# Side-chain changes in a minibinder against a Lachnospiraceae HPr protein

The target is an HPr family phosphocarrier protein from Lachnospiraceae.

Target sequence: MERFYHKIQSGVGLHARPASMLVQQTQKYDSRISIEYGSKFVNAKSIMSVFSLAAGQGAEICIVIEGNDEKKAAEELKEFCHKNI

Starting binder sequence: SSIKDKIKRIMKNPSLSDKEKVKQLVKLMKEYEDDDDAVMLVFVAILEVIKSSGGSVSESVKEEADQESLEILANVDLSDTIEDYKKIFKEIIQ

Co-folded model of the target and the binder:
Amino acid sequence: MERFYHKIQSGVGLHARPASMLVQQTQKYDSRISIEYGSKFVNAKSIMSVFSLAAGQGAEICIVIEGNDEKKAAEELKEFCHKNI
Amino acid sequence: SSIKDKIKRIMKNPSLSDKEKVKQLVKLMKEYEDDDDAVMLVFVAILEVIKSSGGSVSESVKEEADQESLEILANVDLSDTIEDYKKIFKEIIQ
Repeated sequence: MERFYHKIQSGVGLHARPASMLVQQTQKYDSRISIEYGSKFVNAKSIMSVFSLAAGQGAEICIVIEGNDEKKAAEELKEFCHKNI
Repeated sequence: SSIKDKIKRIMKNPSLSDKEKVKQLVKLMKEYEDDDDAVMLVFVAILEVIKSSGGSVSESVKEEADQESLEILANVDLSDTIEDYKKIFKEIIQ
């Protein structure tokens, strides 16, 4: 199991294009990938689930990764989030 | 007719099941794929049907709608939040 935190920088929060980019990135990995925010824990490979977080600018989310490629996924998703959300 | 009228007709049609509403809204979203505001309003409508369905929409229907929406939403470039579109949606179905 891999976990890391990310603070959302996007002015619109985790919506539309930033949300879609994250979902498309997570779908590249075989691992199960989830987002934890407040009391919510959602599938990061589903755009509907990610939108349900209602995570705005400045929200701190936790990415949770479980699977055969979890270390690769965590490394690449950390960089992706830092550069793009 | 406007995107708002089309959404209202689907959402308020007593002859449509929740599954049928989701499928018609996905088709509508594809029809308006070049209009970012319309896409967002239709997507909010899809979310509302699924939220209110109480499980009547199967996982396979949800997964298909999710992937279709993702492909369209990846091309949306907006400065507005989903909360802005939810407010507009509530006015449509009033």

All structures, and all effects of changes on binding, are computed rather than measured.

## 1. Positions 43, 73 and 74

The first candidate changes binder Phe43 to Leu, Leu73 to His and Ala74 to Lys. Phe43, on helix 3, rests against target Met48 and Phe51; the other two, on helix 4, only graze the surface around target Arg17 and Ser20.

Predicted affinity decreases sharply, so the starting design remains the incumbent. Leu43 keeps both partners, His73 reaches target Phe51 and Lys74 meets target Gln24, but binder Gln67 loses its hydrogen bond to target Gln27. That loss and the smaller side chain at 43 may both contribute.

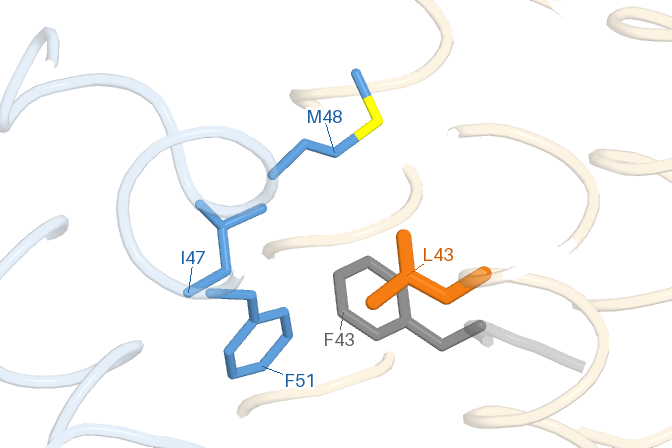
Phe43 to Leu beside target Ile47, Met48 and Phe51, with the old side chain gray, the new one orange and target residues blue. In every panel, a dashed line is a polar contact in that particular model; some don't hold up in repeat predictions, and the text doesn't count them.

## 2. Positions 40, 66 and 69

This candidate combines Met40 to Leu, Asp66 to Tyr and Ser69 to Leu. Met40 contacts target Phe51, and Ser69 skims target Ile47 and Met48. Asp66, on helix 4, hydrogen-bonds to target Ser46 and the backbone of Ile47 and Met48.

The calculation strongly disfavors the combination and yields no reliable pose. A bulky tyrosine plausibly cannot replace the compact carboxylate at 66.

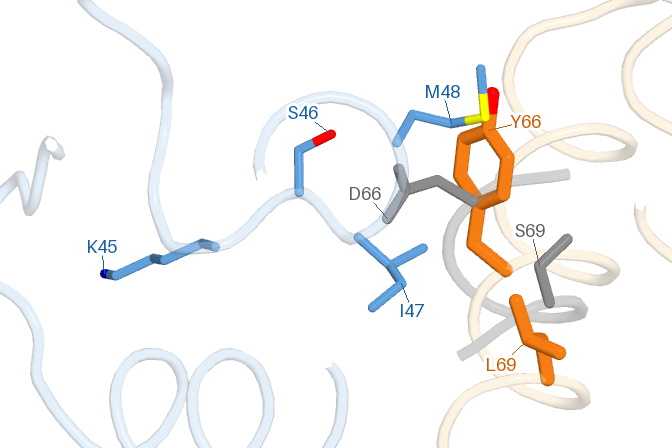
Asp66 to Tyr and Ser69 to Leu, near target Ser46, Ile47 and Met48.

## 3. Positions 73 and 82

Here the changes are Leu73 to Asp and Ile82 to Gly. Leu73 lightly touches target Ala16, Arg17, Ser20 and Ile47, while Ile82, on helix 5, lies against target His15 and Phe51.

The candidate ranks far worse, and its placement is uncertain. Adding a charge near nonpolar surface could be costly, as could replacing a helical packing residue with flexible glycine.

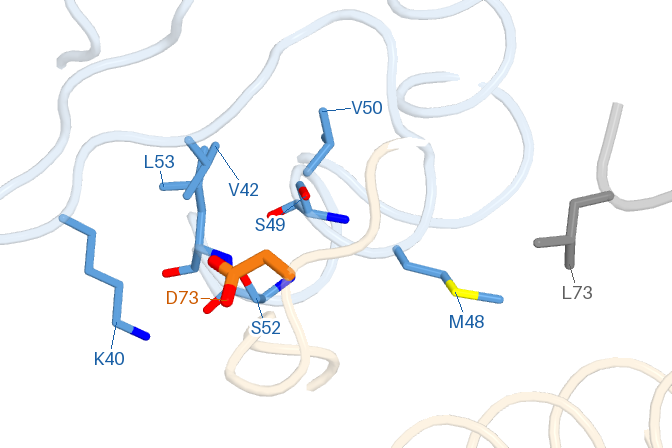
Leu73 to Asp, superposed on the incumbent's pose, with target residues including Met48, Ser49 and Ser52.

## 4. Positions 70 and 74

Helix 4 receives Leu70 to Phe and Ala74 to Leu. Leu70 nestles among target Ser20, Val23, Gln24 and Ile47, with Ala74 at the edge of that patch.

The modelled interaction gets much weaker, with no dependable binding geometry. The space around Leu70 may be too tight for a ring, although neither change is tested alone.

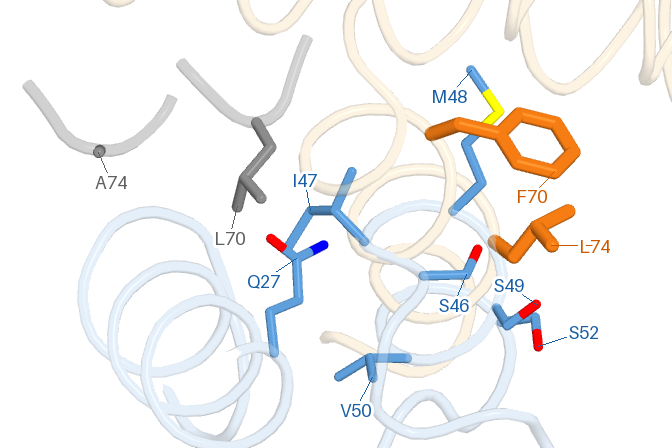
Leu70 to Phe and Ala74 to Leu, overlaid on the incumbent's pose, with target residues including Gln27, Ile47 and Met48.

## 5. Positions 67, 74 and 79

The changes are Gln67 to Asn, Ala74 to Arg and Ser79 to Ile. Gln67 hydrogen-bonds to target Gln27, Ala74 is peripheral, and loop residue Ser79 brushes target Val12.

This candidate underperforms in silico. Arg74 and Ile79 settle against target Gln24 and Val12, respectively, but Asn67 has no stable partner and binder Ile82 leaves target His15. Asparagine, one methylene shorter, probably cannot span the gap that glutamine bridges.

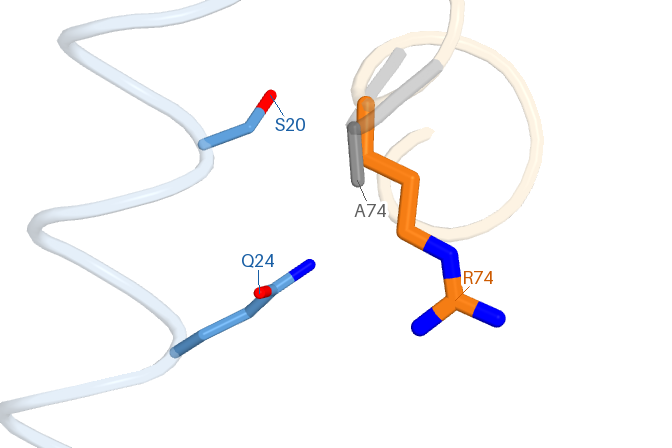
Ala74 to Arg, with target Ser20 and Gln24.

## 6. Positions 43, 78 and 83

Three aromatic replacements come together: Phe43 to Trp, Leu78 to Tyr and Glu83 to Phe. Phe43 contacts target Met48 and Phe51, whereas Leu78 and Glu83 scarcely reach target Val12 and Ala54, respectively.

Predicted affinity decreases. Trp43 adds target Ile47 to its partners, Tyr78 lies against target Ala16 and Arg17, and Phe83 makes no lasting contact. These contacts do not explain the decline.

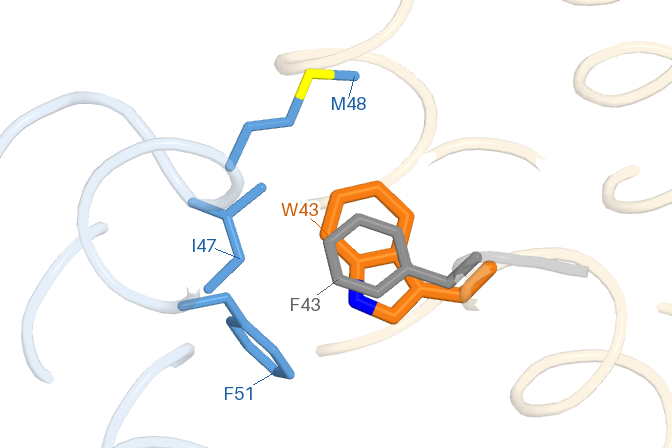
Phe43 to Trp, with target Ile47, Met48 and Phe51.

## 7. Positions 66, 74 and 80

This candidate carries Asp66 to Gln, Ala74 to His and Asp80 to Asn. Asp66 bonds to target Ser46 and the adjoining backbone; the other two touch the target only marginally.

It ranks far worse. Gln66 still hydrogen-bonds around target Ser46, His74 gains bonds to target Arg17, Ser20 and Gln24, and binder Asp77 forms a salt bridge with target Arg17. Binder Gln67, however, loses its bond. The added polar contacts apparently cannot compensate for disturbing the original arrangement.

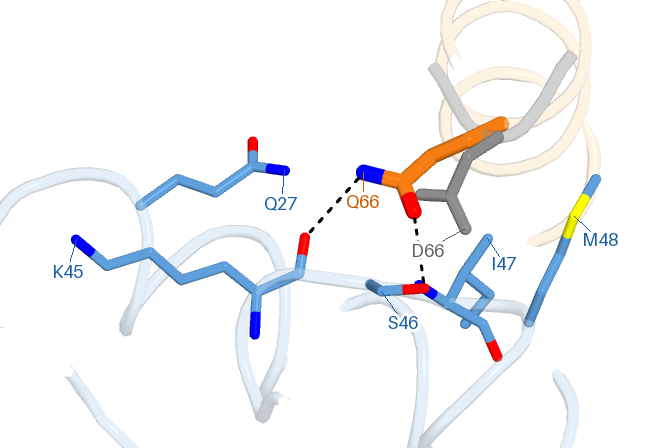
Asp66 to Gln, with target Gln27 and Lys45 through Met48.

## 8. Positions 40, 43 and 79

Met40 to Val, Phe43 to Leu and Ser79 to Gly all shorten side chains. Met40 and Phe43 share target Phe51, and Ser79 grazes target Val12.

The modelled interaction gets weaker. Val40 contacts target His15 instead, while Leu43 and Gly79 keep their neighbors. Among other rearrangements, binder Ile50 loses target Met48 and binder Ile82 loses target His15. Thinner coverage of target Phe51 is one possible cause.

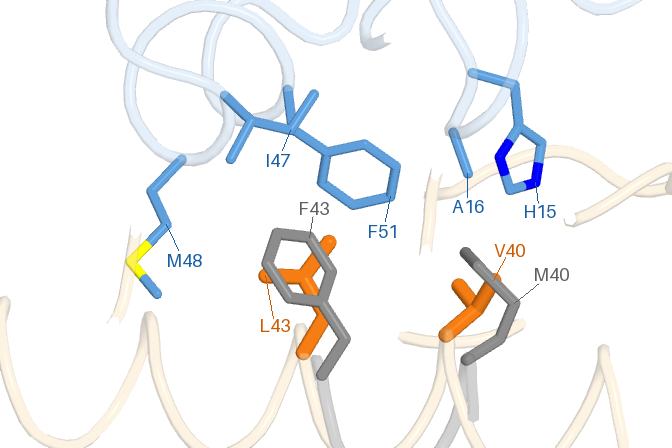
Phe43 to Leu and Met40 to Val, near target His15, Met48 and Phe51.

## 9. Positions 66 and 67

Asp66 to Thr and Gln67 to Leu alter the residues that hydrogen-bond to the target's Ser46 segment and Gln27, respectively.

The pair is heavily disfavored by the calculation. Thr66 touches target Ser46 and Ile47 without bonding, and Leu67 hardly reaches target Gln27. Losing both polar attachments probably outweighs the extra packing that appears along helix 3.

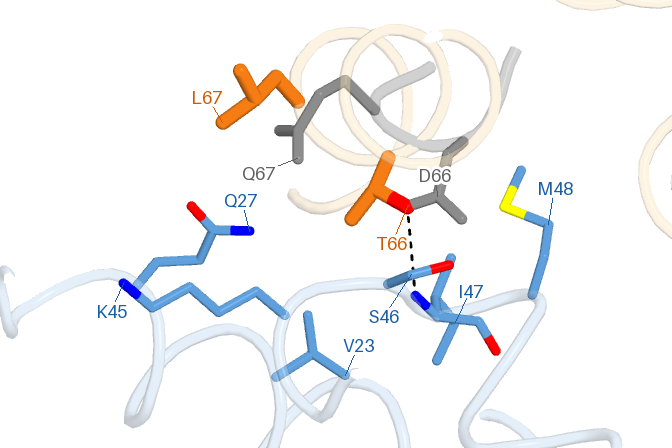
Asp66 to Thr and Gln67 to Leu, near target Gln27, Ser46 and Ile47.

## 10. Positions 73 and 79

The changes are Leu73 to Ile and Ser79 to Lys. Both original residues make only glancing contacts, Leu73 around target Ala16 and Ser79 at target Val12.

Predicted affinity increases, and this candidate becomes the incumbent. Ile73 now sits against target Ala16, while Lys79 merely brushes target Val12 and His15, and binder Ile82 loses its His15 contact. Isoleucine's branching may fit this nonpolar spot better, though its effect cannot be separated from the lysine's.

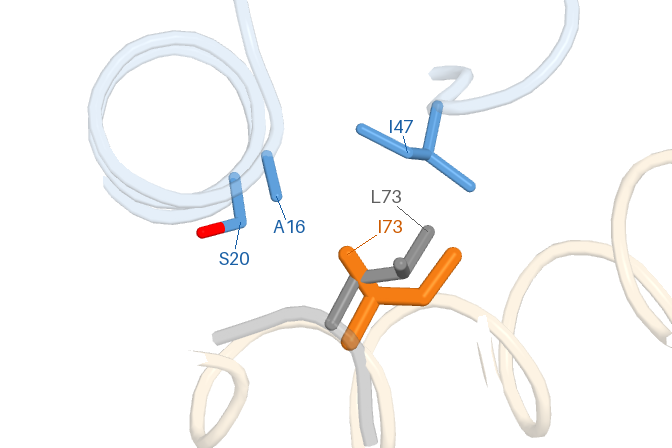
Leu73 to Ile, with target Ala16, Ser20 and Ile47.

## 11. Positions 23, 47 and 78

The new incumbent receives Lys23 to Arg, Leu47 to Met and Leu78 to Thr. Lys23, on helix 2, has no regular partner; Leu47 contacts target Met48; and Leu78 now makes a backbone hydrogen bond to target His15.

The candidate outperforms the incumbent in silico, and all three changes carry forward. Met47 retains target Met48, Arg23 stays unengaged, and Thr78 loses the bond. Flexible methionine might pack more comfortably, but the contacts offer no clear explanation.

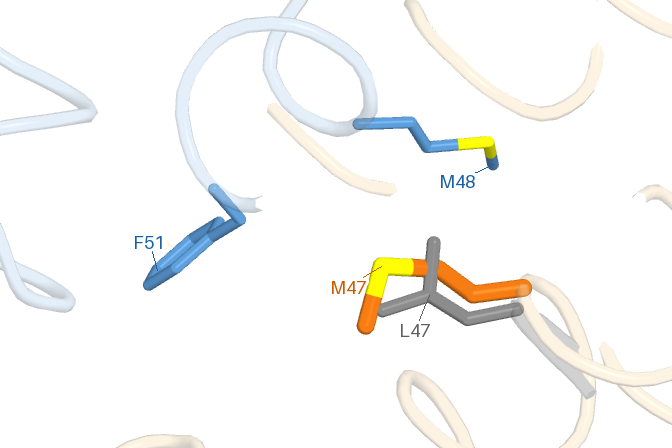
Leu47 to Met, with target Met48 and Phe51.

## 12. Positions 43, 50 and 79

This candidate joins Phe43 to Leu, Ile50 to Arg and Lys79 to Leu. Phe43 now spans target Ile47, Met48 and Phe51, Ile50 adjoins target Met48, and Lys79 skims target Val12.

Predicted affinity decreases steeply, and no trustworthy pose emerges. Removing a ring and adding a charge at the same hydrophobic patch could each be damaging.

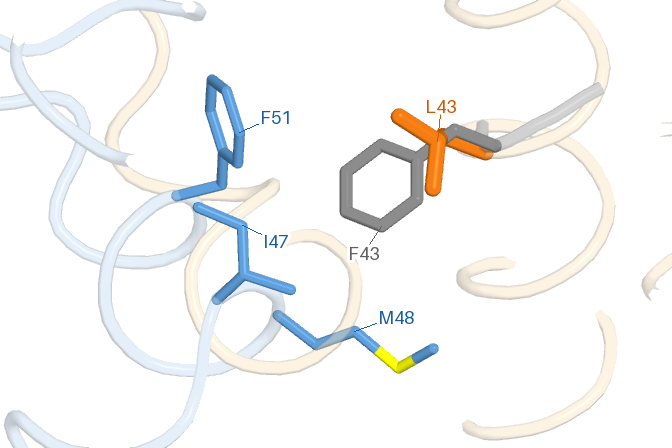
Phe43 to Leu, superposed on the incumbent's pose, with target Ile47, Met48 and Phe51.

## 13. Positions 50, 70 and 76

The changes are Ile50 to Ala, Leu70 to Lys and Val76 to Ile. Ile50 meets target Met48, Leu70 occupies the site beside target Val23, and loop residue Val76 contacts target Ala16.

The candidate ranks far worse. The binder shifts: Ala50 disengages, Lys70 keeps only target Ile47, Ile76 moves to target Phe51, and Gln67 loses its hydrogen bond. The cost of burying lysine's charge may drive this displacement.

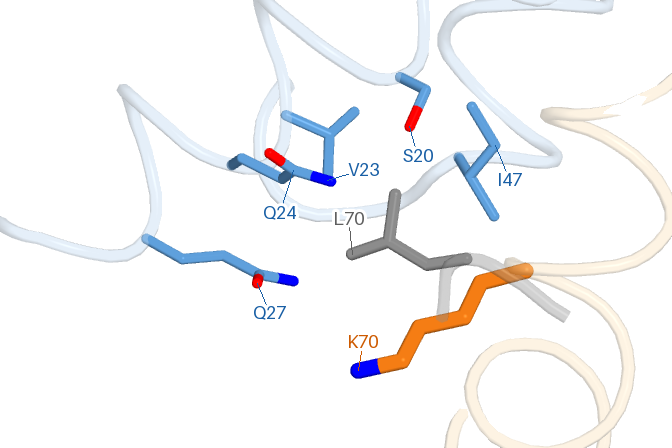
Leu70 to Lys, with target Ser20, Val23, Gln24, Gln27 and Ile47.

## 14. Positions 70 and 83

Leu70 to Trp is paired with Glu83 to Phe. Leu70 lies against target Ser20, Val23, Gln24 and Ile47, whereas Glu83 has no persistent contact.

The modelled interaction gets much weaker, leaving the pose unresolved. Since position 83 is peripheral, crowding by tryptophan is the likelier cause, consistent with the earlier phenylalanine at 70.

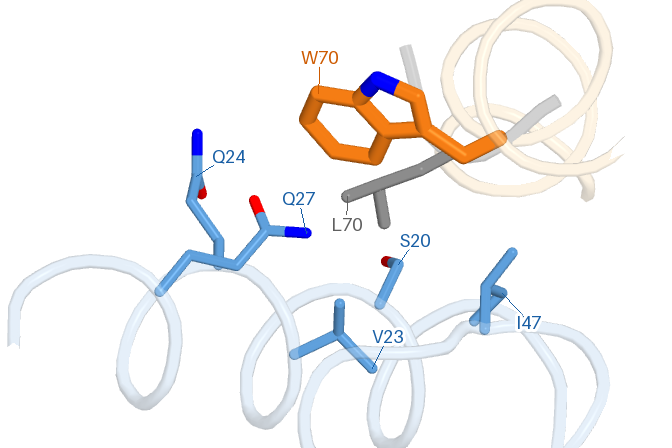
Leu70 to Trp, near target Ser20, Val23, Gln24 and Ile47.

## 15. Positions 46 and 59

This candidate changes Ile46 to Leu and Glu59 to Lys. Ile46, on helix 3, just reaches target Met48; Glu59 has no stable target partner.

Predicted affinity is essentially unchanged, and the incumbent stays. Leu46 closes onto target Met48, binder Met47 gains target Phe51, and Lys59 remains unengaged. Extra packing on this well-covered patch seems to add little.

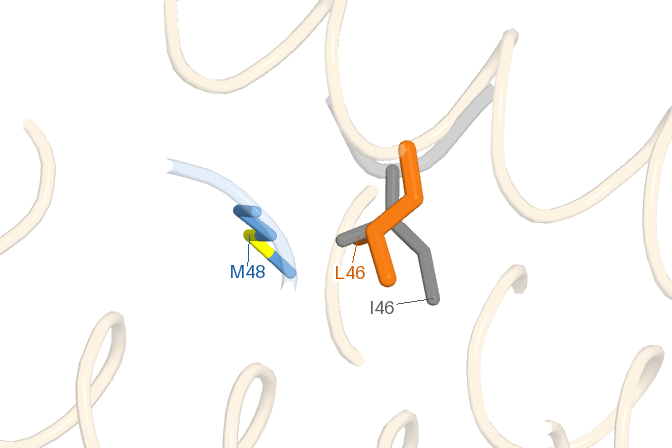
Ile46 to Leu, beside target Met48.

## 16. Positions 27, 62 and 71

The changes are Lys27 to Glu on helix 2, with Lys62 to Tyr and Glu71 to Asp on helix 4. None of the original residues touches the target consistently.

The calculation favors this candidate, which becomes the incumbent. Tyr62 hydrogen-bonds to target Ser46 and Ser49 and leans on target Met48, while Glu27 and Asp71 remain unengaged. A ring bearing a hydroxyl suits this mixed surface and plausibly explains the gain, although tyrosine is not tested alone.

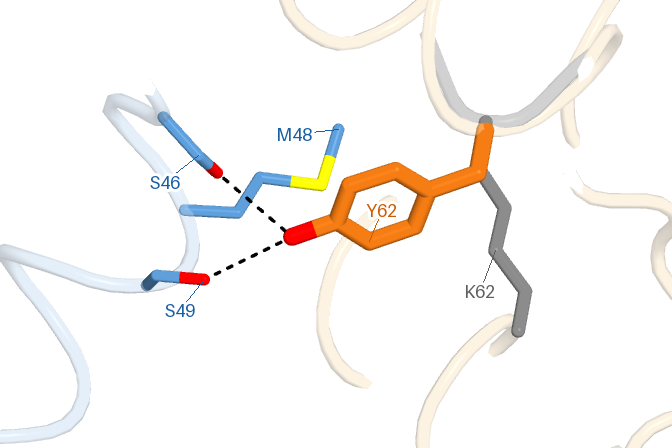
Lys62 to Tyr, with target Ser46, Met48 and Ser49.

## 17. Positions 43, 62 and 70

This candidate combines Phe43 to Met, Tyr62 to Met and Leu70 to Tyr. Phe43 covers target Ile47, Met48 and Phe51, Tyr62 bonds to the two target serines, and Leu70 sits beside target Val23.

It underperforms badly in silico. Met43 retains only target Phe51, Met62 lacks the serine bonds, and Tyr70 trades contact with target Gln24 for a hydrogen bond to target Gln27. Binder Met47, Ile50 and Asp66 all stop packing against target Met48, suggesting a broadly loosened interface.

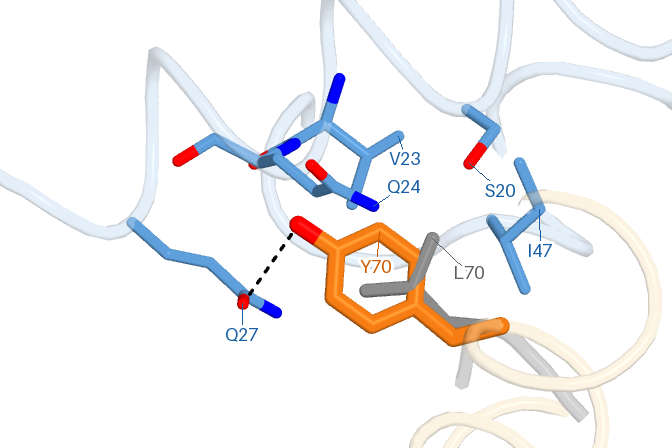
Leu70 to Tyr, with target Ser20, Val23, Gln24, Gln27 and Ile47.

## The resulting design and the target's preferences

Candidate 16 is the best overall and ranks far better than the start. It carries Lys23 to Arg, Lys27 to Glu, Leu47 to Met, Lys62 to Tyr, Glu71 to Asp, Leu73 to Ile, Leu78 to Thr and Ser79 to Lys.

Final binder sequence: SSIKDKIKRIMKNPSLSDKEKVRQLVELMKEYEDDDDAVMLVFVAIMEVIKSSGGSVSESVYEEADQESLDIIANVDTKDTIEDYKKIFKEIIQ

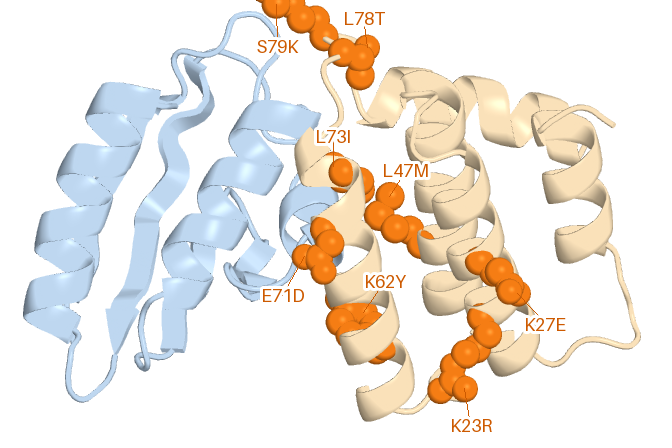
The whole final complex, with the target pale blue, the binder pale orange and side chains that differ from the start as orange spheres.

The predictions favor a hydrophobic cover over target Ile47, Met48 and Phe51, supplied by binder Met40, Phe43, Met47, Ile50 and Ile82. Beside it, they favor a medium-sized aliphatic Leu70 near target Val23, and branched Ile73 and Val76 against target Ala16. The preferred polar residues are Asp66 for target Ser46 and the adjoining backbone, Gln67 to reach target Gln27, and Tyr62 for target Ser46 and Ser49.

Because changes always come in groups, individual preferences remain inferences. Still, every candidate replacing binder Met40, Phe43, Ile50, Asp66, Gln67 or Leu70 ranks worse, even when new contacts appear. The predictions thus favor preserving this core and refining its margins, while avoiding aromatic or charged residues at 70, loss of the carboxylate at 66, and smaller or charged side chains over the hydrophobic patch.